# An antibody Fv against an S-protein homolog

Target, an S-protein homolog from Lamiales: MYSANTSWSVFLFTVNLFVLPLLARASGIGIFQTYEVYIFNNFDNNANELIVHCKSADDDLGDHFLDQDGNWHWKFRVNFFRSTLFFCHVQWGGMETSFTVFDTDYISYKCEDTSTCFWSVRNDGIYFSCDNENYVKRYIWP

Starting Fv: VH: EVTLKESGPALVKPTQTLTLTCTFSGFSSTMSSRQIGWIRQPPGKALEWLANIDGNNKKYYNPSLKNRLTISKDTSKNQVVLTMTNMDPVDTATYYCARQFVFVYDVWGQGTMVTVSS VL: DIQMTQSPSSLSASVGDRVTITCLASEDPFRLLAWYQQKPGKAPKLLIYAADKLESGVPSRFSGSGSGTDYTLTISSLQPEDFATYYCQQNRGNVVTFGGGTKVEIK

Modelled complex:
Amino acid sequence: MYSANTSWSVFLFTVNLFVLPLLARASGIGIFQTYEVYIFNNFDNNANELIVHCKSADDDLGDHFLDQDGNWHWKFRVNFFRSTLFFCHVQWGGMETSFTVFDTDYISYKCEDTSTCFWSVRNDGIYFSCDNENYVKRYIWP
Amino acid sequence: EVTLKESGPALVKPTQTLTLTCTFSGFSSTMSSRQIGWIRQPPGKALEWLANIDGNNKKYYNPSLKNRLTISKDTSKNQVVLTMTNMDPVDTATYYCARQFVFVYDVWGQGTMVTVSS
Amino acid sequence: DIQMTQSPSSLSASVGDRVTITCLASEDPFRLLAWYQQKPGKAPKLLIYAADKLESGVPSRFSGSGSGTDYTLTISSLQPEDFATYYCQQNRGNVVTFGGGTKVEIK
Repeated sequence: MYSANTSWSVFLFTVNLFVLPLLARASGIGIFQTYEVYIFNNFDNNANELIVHCKSADDDLGDHFLDQDGNWHWKFRVNFFRSTLFFCHVQWGGMETSFTVFDTDYISYKCEDTSTCFWSVRNDGIYFSCDNENYVKRYIWP
Repeated sequence: EVTLKESGPALVKPTQTLTLTCTFSGFSSTMSSRQIGWIRQPPGKALEWLANIDGNNKKYYNPSLKNRLTISKDTSKNQVVLTMTNMDPVDTATYYCARQFVFVYDVWGQGTMVTVSS
Repeated sequence: DIQMTQSPSSLSASVGDRVTITCLASEDPFRLLAWYQQKPGKAPKLLIYAADKLESGVPSRFSGSGSGTDYTLTISSLQPEDFATYYCQQNRGNVVTFGGGTKVEIK
């Protein structure tokens, strides 16, 4: 009983100290968090338009045509109780691919600190940044 | 050559609705990356953004003015139209239309002065 | 909305001076920031886009820098044609805001 009471006290303290603050951050004013995702056409020439078509389970965002250095972006709300996933198909002349642009289930795709995701589509691949400054290559062309 | 030109009334009475037309040429208005916007400037004061419209007819408004603004595009006429309701003397300004590219307004019209008075 | 606080509101300078104008953003615009020059009776003219990229046809004495919330326009050697009002502008999330302007006057 003495050892069990001590174990329960530590468990309850840990849950209160670590779990409740995380839930409050996700559920209070943060129950909905607005994210922005940007797609850039950063090909080194304007021989083709970049055609961008993004969608989620609930939304089809349609076709967007970008000339060199142009962009398209959208906002959406993410809530604590549901996963959010966006895929995009991109095409530049004969080059095309589909890739994940946002996924709440993977920390490397959701940019929690900035609430912004930037995708630079280039001749040699597709680059990702949360702050439009530090880019890493995430995908290559097939 | 890219050009934009504003047209509309020079004088509007308080409470009336202002309608401004931007006529443009020299670029495709169907691209999502090329927006046309409206910016105003009261005499001696800073620039204030009003609205943008993109190649997919998605519309973007200054949140503080959105209840007074309507933007639309007629691709067949190469025109963008701004409507602003319930005009007041504080809305006296030069109104510019401009093309947005790479998040910036790279080509501007010459502007049209609109005076709101009785 | 991201508010842009531009400073100074005015300055006096001589031809050849180095001029620095600052914009502070209330939230990070992620370098989606431009600088414009406006002369009396004229429309604004784009100088700098993406915080530090020089628009075509703009003299190399103009430069932009910054990241986060702090951005700077620099004129390395002021010329007679540079006496004007300068504005910063941000465009994060399809909401455009301008700074209050900096009037550069001849000393």

The target site spanned strands bearing E36, Y38, F40, H64, H73, T116 and F118, and loops bearing the acidic E49, D63, D67, D131 and E133. All structures were predicted, and all binding outcomes were computed from those models rather than measured.

Binder residues are marked VH or VL, and unmarked residues belong to the target. Numbering is sequential along each chain, not by an antibody scheme. Each trial was built on and compared with the current lead, initially the starting Fv.

## The CDR3 loops and CDR-H1

Trial 1 combined VH F101Y/F103L with VL G93L. VH F101 had rested on D67 and VH F103 on Y38, F40 and N71, while the VL G93 backbone hydrogen-bonded to E36 and Y38. Predicted binding was weaker. The complex could not be modelled confidently, leaving the cause unresolved.

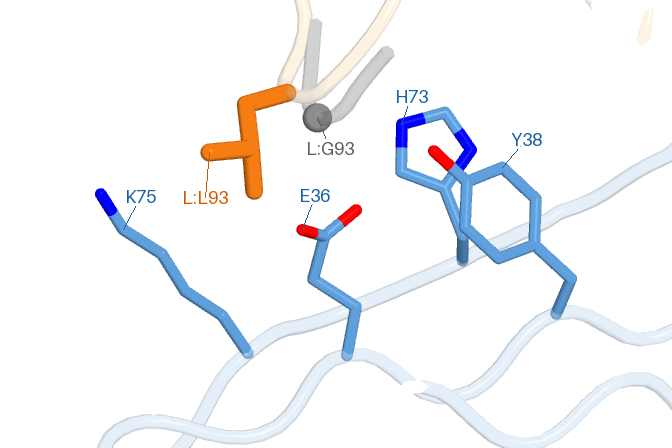
VL G93L near target E36, Y38 and H73, with the old residue gray, the new one orange and the target blue. These views use one predicted model apiece and draw its polar contacts as dashes; the text follows the consensus of the predictions, so the two can differ.

Trial 2 made VH S32N/S33M/F101Y. The serines had hydrogen-bonded to H64, F65 and D67, and the phenylalanine had touched D67. The variant ranked far worse. Its pose was unreliable; larger side chains may have crowded CDR-H1, but no edit was isolated.

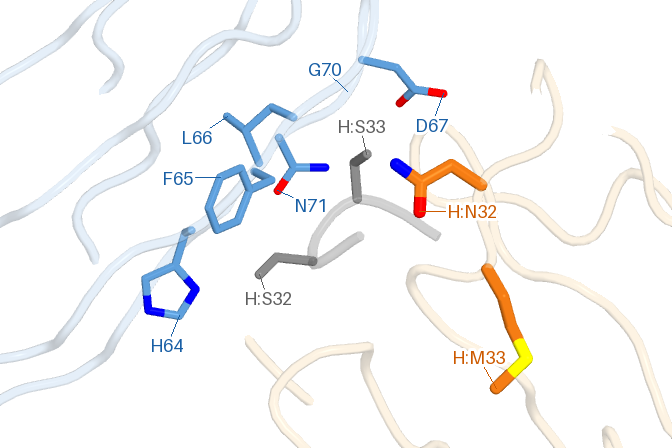
VH S32N/S33M laid onto the earlier design's pose, near target H64, F65 and D67.

Trial 3, VL N94T, replaced an asparagine hydrogen-bonded to H73. Predicted binding was essentially unchanged, and the current lead stayed. Threonine only grazed K75, suggesting that the hydrogen bond was dispensable, although a new VH F101 contact with G70 may have compensated.

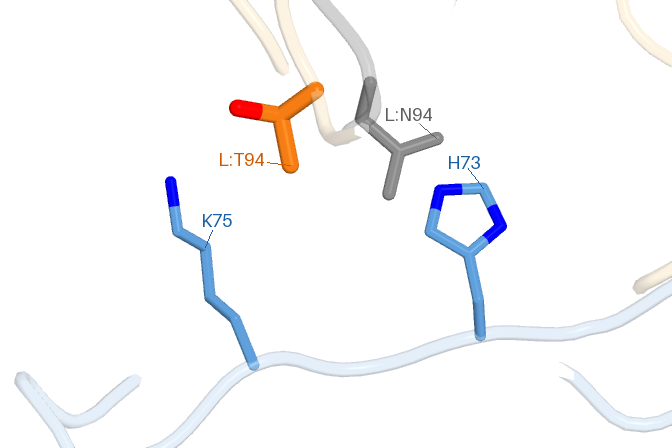
VL N94T beside target H73 and K75.

## Around target H64 and D67

Trial 4, VH K58D, reversed the charge of a CDR-H2 lysine with no consistent target contact. Predicted binding was far stronger, and the variant became the current lead. Aspartate merely brushed H64, while VH F101 gained packing on G70 and VL R92 a hydrogen bond to T116. Direct contact explains little here; reduced repulsion from the acidic site is plausible.

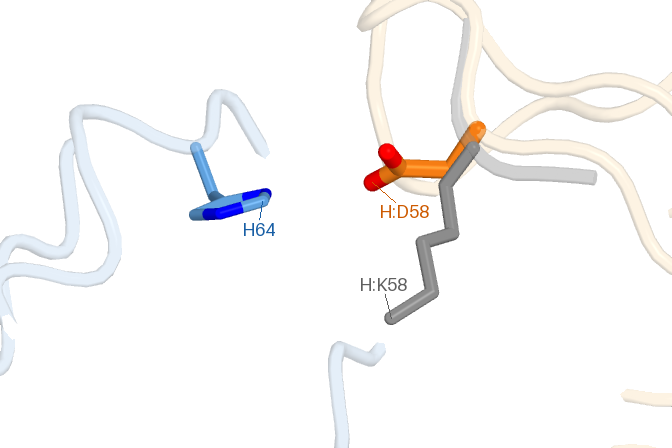
VH K58D beside target H64.

Trial 5, VH R34M, replaced the arginine salt-bridged to D67. This was predicted to weaken binding greatly. No dependable pose emerged, but methionine keeps much of arginine's length without its charge, so the lost salt bridge was the likely cause.

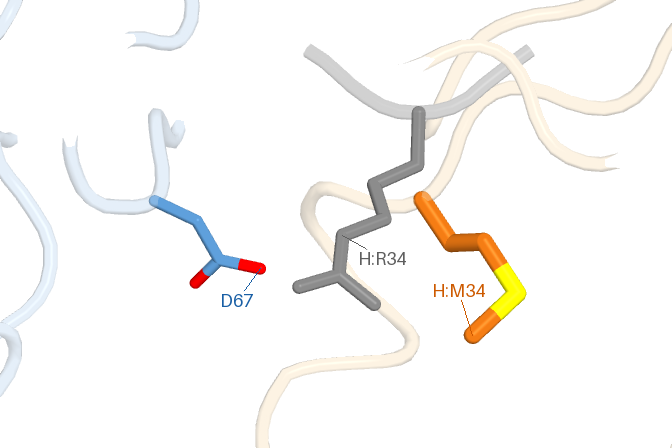
VH R34M beside target D67.

Trial 6 joined VH R34Y to VL G93I/N94G. The arginine had paired with D67, the glycine backbone had bonded to Y38 and H73 in the current lead, and the asparagine to H73. The combination ranked far worse and could not be placed reliably. Losing the arginine's charge might have sufficed, so the VL edits could not be judged.

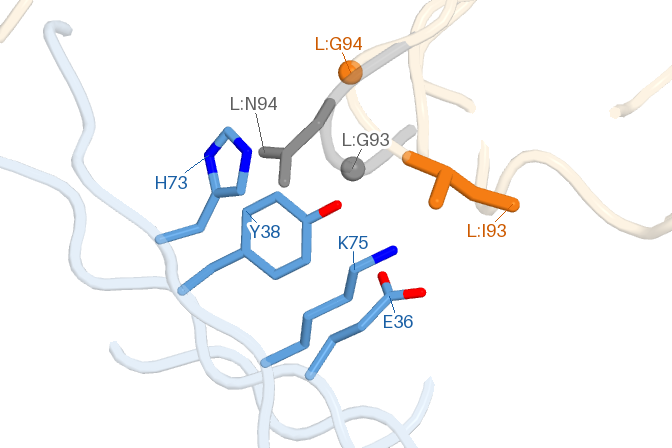
VL G93I/N94G near target E36, Y38, H73 and K75.

## Around target E133, D69 and K75

Trial 7, VL R31N, shortened a CDR-L1 residue that lay against E133. Predicted binding weakened. Asparagine scarcely reached E133, and hydrogen bonds disappeared from VH N56 to D63 and H64 and from VL R92 to T116. A long, positive side chain probably suited this acidic loop better.

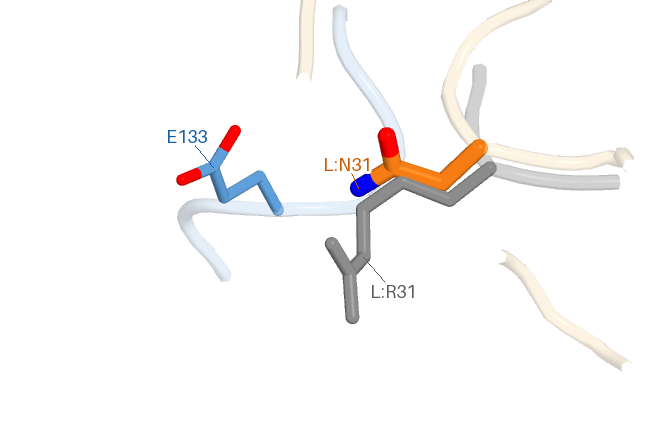
VL R31N beside target E133.

Trial 8, VH V102S, changed a CDR-H3 valine resting on D69. It ranked better and was carried forward. Serine hydrogen-bonded to the D69 backbone, suggesting that a small hydroxyl matched this polar spot better than valine's methyl groups.

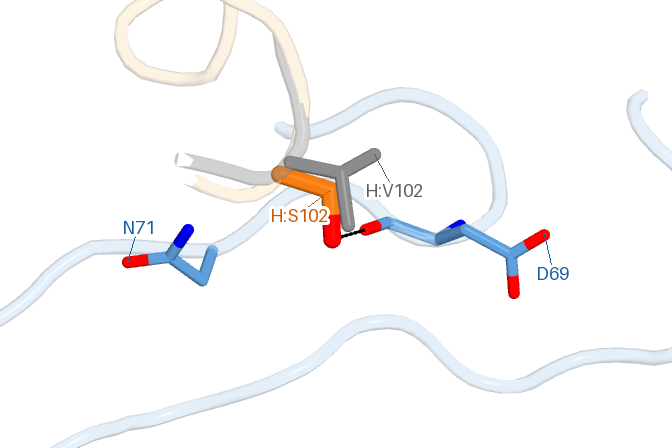
VH V102S near target D69 and N71.

Trial 9, VL N94E, put an acid in place of the amide bonded to H73. The ranking hardly moved, and the edit was not kept. Glutamate formed a salt bridge with K75, apparently trading one polar contact for another of similar worth.

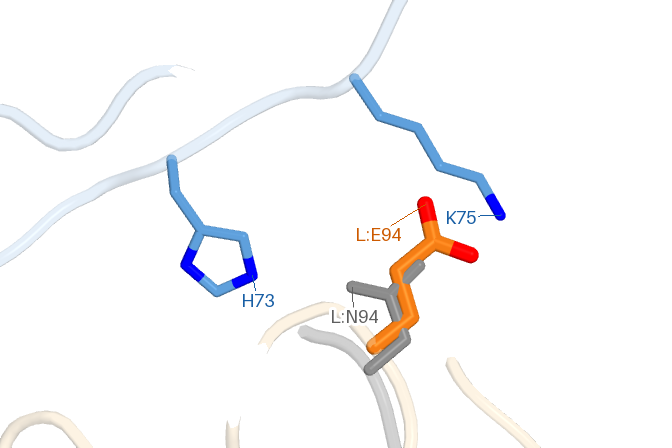
VL N94E beside target H73 and K75.

## The CDR1 loops and CDR-H2

Trial 10 combined VH M31R/S32Q with VL F30I. The methionine had touched E49 and F65 through D67, the serine had bonded to H64 and the F65 backbone, and the phenylalanine had covered T114, T116, F118 and D131. Predicted binding was much weaker. VH R31 gained salt bridges with E49 and D67, but the backbone bonds from VH position 32 to F65 and VL position 30 to N132 vanished, as did a VH S33 bond to D67. The new charge pairs apparently could not offset a disturbed fit.

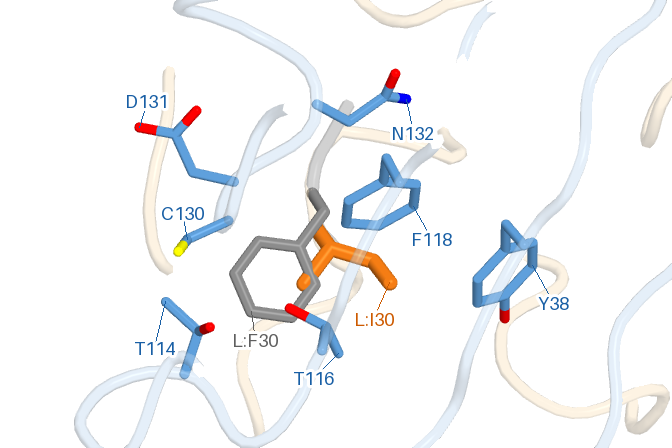
VL F30I near target Y38, T114, T116, F118 and D131.

Trial 11 made VH S29L/N56H and VL P29I. Only the asparagine had steady target contacts, hydrogen-bonding to H64 and the D63 backbone. The edits were predicted to strengthen binding, and all entered the current lead. Histidine kept the D63 bond and packing on H64, but not the H64 bond, while neither position 29 engaged the target. Elsewhere VH S32 reached W72, VL R31 formed a salt bridge with E133, and VH M31 left L66. The loops may have settled differently, though no single edit can be credited.

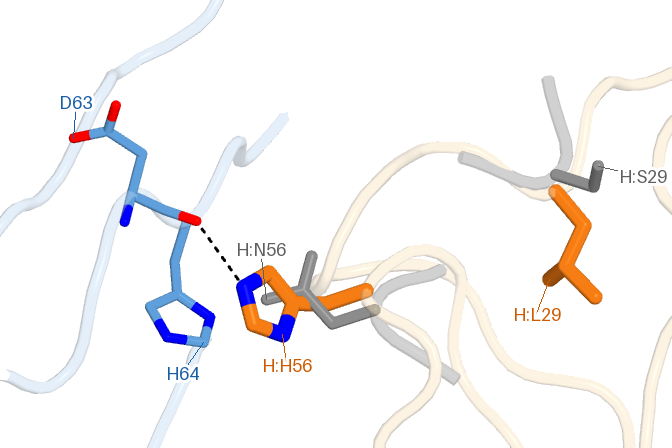
VH S29L/N56H with target D63 and H64.

## The strand surface around target E36 and Y38

Trial 12 paired VH S102R/F103W with VL G93E. The serine by then only skimmed D69 and N71, the phenylalanine lay on Y38, F40 and N71, and the glycine backbone bonded to Y38 and H73. The variant ranked far worse. Arginine paired with D69 and tryptophan kept the aromatic contacts, but glutamate sat near E36, and VH F101 lost D69 and G70. Charge repulsion and added bulk were both plausible causes.

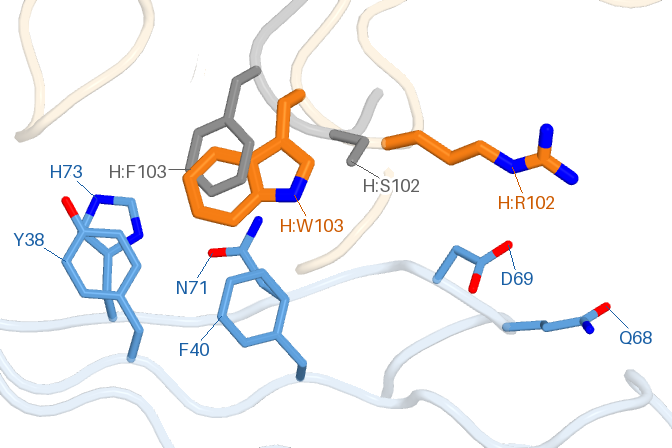
VH S102R/F103W near target Y38, F40, D69 and N71.

Trial 13, VL R92L, replaced an arginine that formed a salt bridge with E36 and a hydrogen bond to T116. Weaker binding was predicted. Leucine touched Y38 instead, while VL R31 lost E133 and VL L32 lost Y38. The arginine probably both matched the acid and helped hold CDR-L1 against the target.

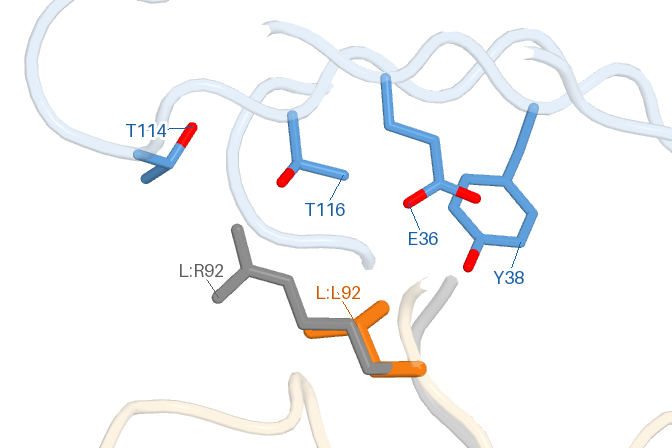
VL R92L near target E36, Y38 and T116.

Trial 14 combined VH F103T with VL G93Q/N94Y. The phenylalanine had contacted Y38, F40 and N71, the glycine Y38 and H73, and the asparagine H73. This set ranked worse. Glutamine engaged E36 and tyrosine H73, but threonine retained only a glancing contact with N71. Lost aromatic packing may have contributed, as may a shifted CDR-L3.

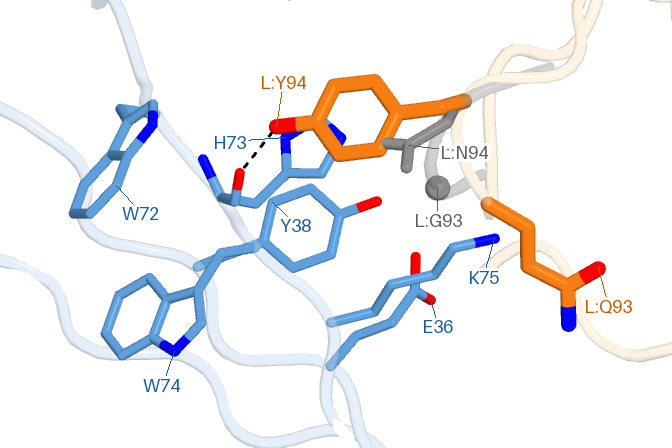
VL G93Q/N94Y near target E36, Y38 and H73.

## Packing around target D67 and F118

Trial 15 made VH M31S/H56N/F101G. The methionine had touched E49, F65 and D67, the histidine D63 and H64, and the phenylalanine D67, D69 and G70. Together they were predicted to weaken binding. The smaller replacements made faint contact or none, so lost packing was the likely cost, though it could not be divided among them.

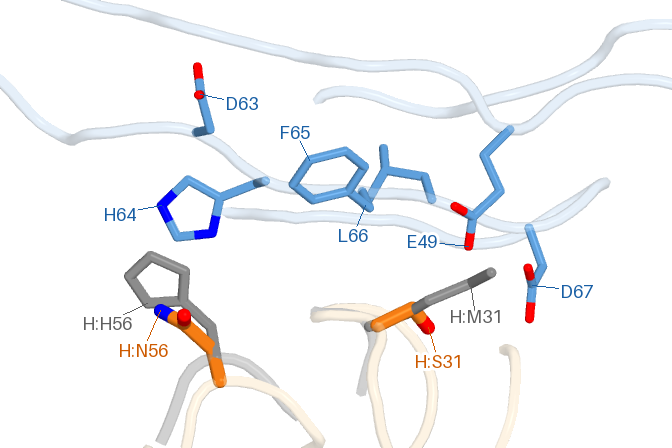
VH M31S/H56N near target E49, D63, H64, F65 and D67.

Trial 16, VL F30M, exchanged the ring lying across T114, T116, F118 and D131. Predicted binding stayed about level, and the current lead was retained. Methionine kept most of that packing and the backbone bond to N132, although its own T116 contact and the VL R92 bond to T116 were absent. A flexible hydrophobic side chain seemed an adequate substitute.

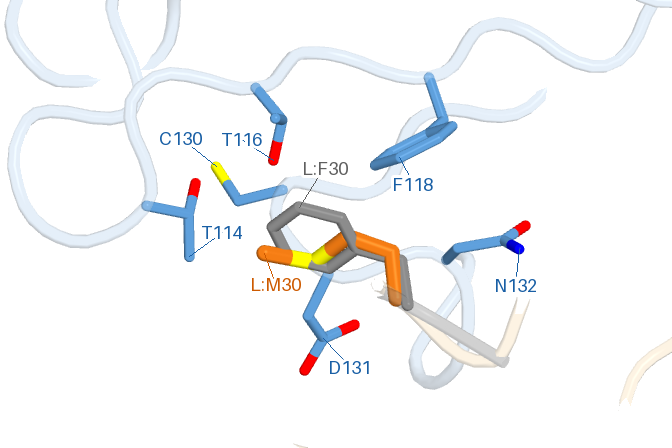
VL F30M near target T114, T116, F118, D131 and N132.

## The whole interface

The best design came from trial 11 and ranked far better than the start, with a confidently predicted interface. It carried VH S29L/N56H/K58D/V102S and VL P29I.

Final Fv: VH: EVTLKESGPALVKPTQTLTLTCTFSGFSLTMSSRQIGWIRQPPGKALEWLANIDGHNDKYYNPSLKNRLTISKDTSKNQVVLTMTNMDPVDTATYYCARQFSFVYDVWGQGTMVTVSS VL: DIQMTQSPSSLSASVGDRVTITCLASEDIFRLLAWYQQKPGKAPKLLIYAADKLESGVPSRFSGSGSGTDYTLTISSLQPEDFATYYCQQNRGNVVTFGGGTKVEIK

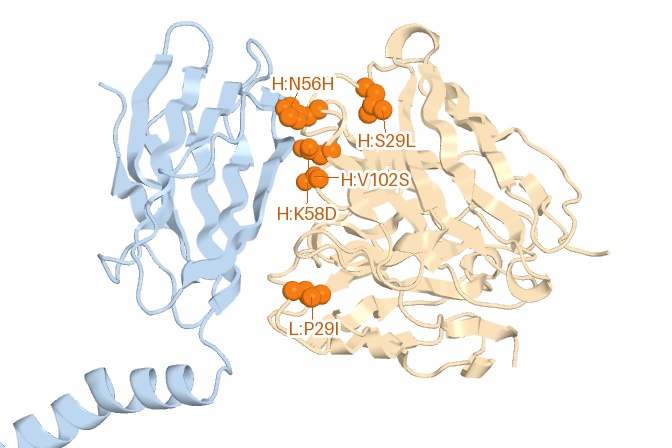
The final complex, with the target pale blue, the binder pale orange and side chains differing from the start as orange spheres.

The predictions favored arginine where it met a target acid directly: VH R34 at D67, VL R92 at E36 and VL R31 at E133. Positive charge was not preferred everywhere, since aspartate far outranked lysine at the peripheral VH position 58. Beside D69, a small polar serine outranked valine at VH position 102.

Evidence from combined edits, which is less certain, favored small residues at VH S32, VH S33 and VL G93, where the backbone lay close to the target, and substantial packing side chains at VH M31, VH H56, VH F101 and VH F103. VL position 30 accepted phenylalanine or methionine, and VL position 94 accepted asparagine, threonine or glutamate. The predictions argued against neutralizing the interface arginines, enlarging the small contact residues, placing an acid near E36, or stripping away the CDR-H3 rings.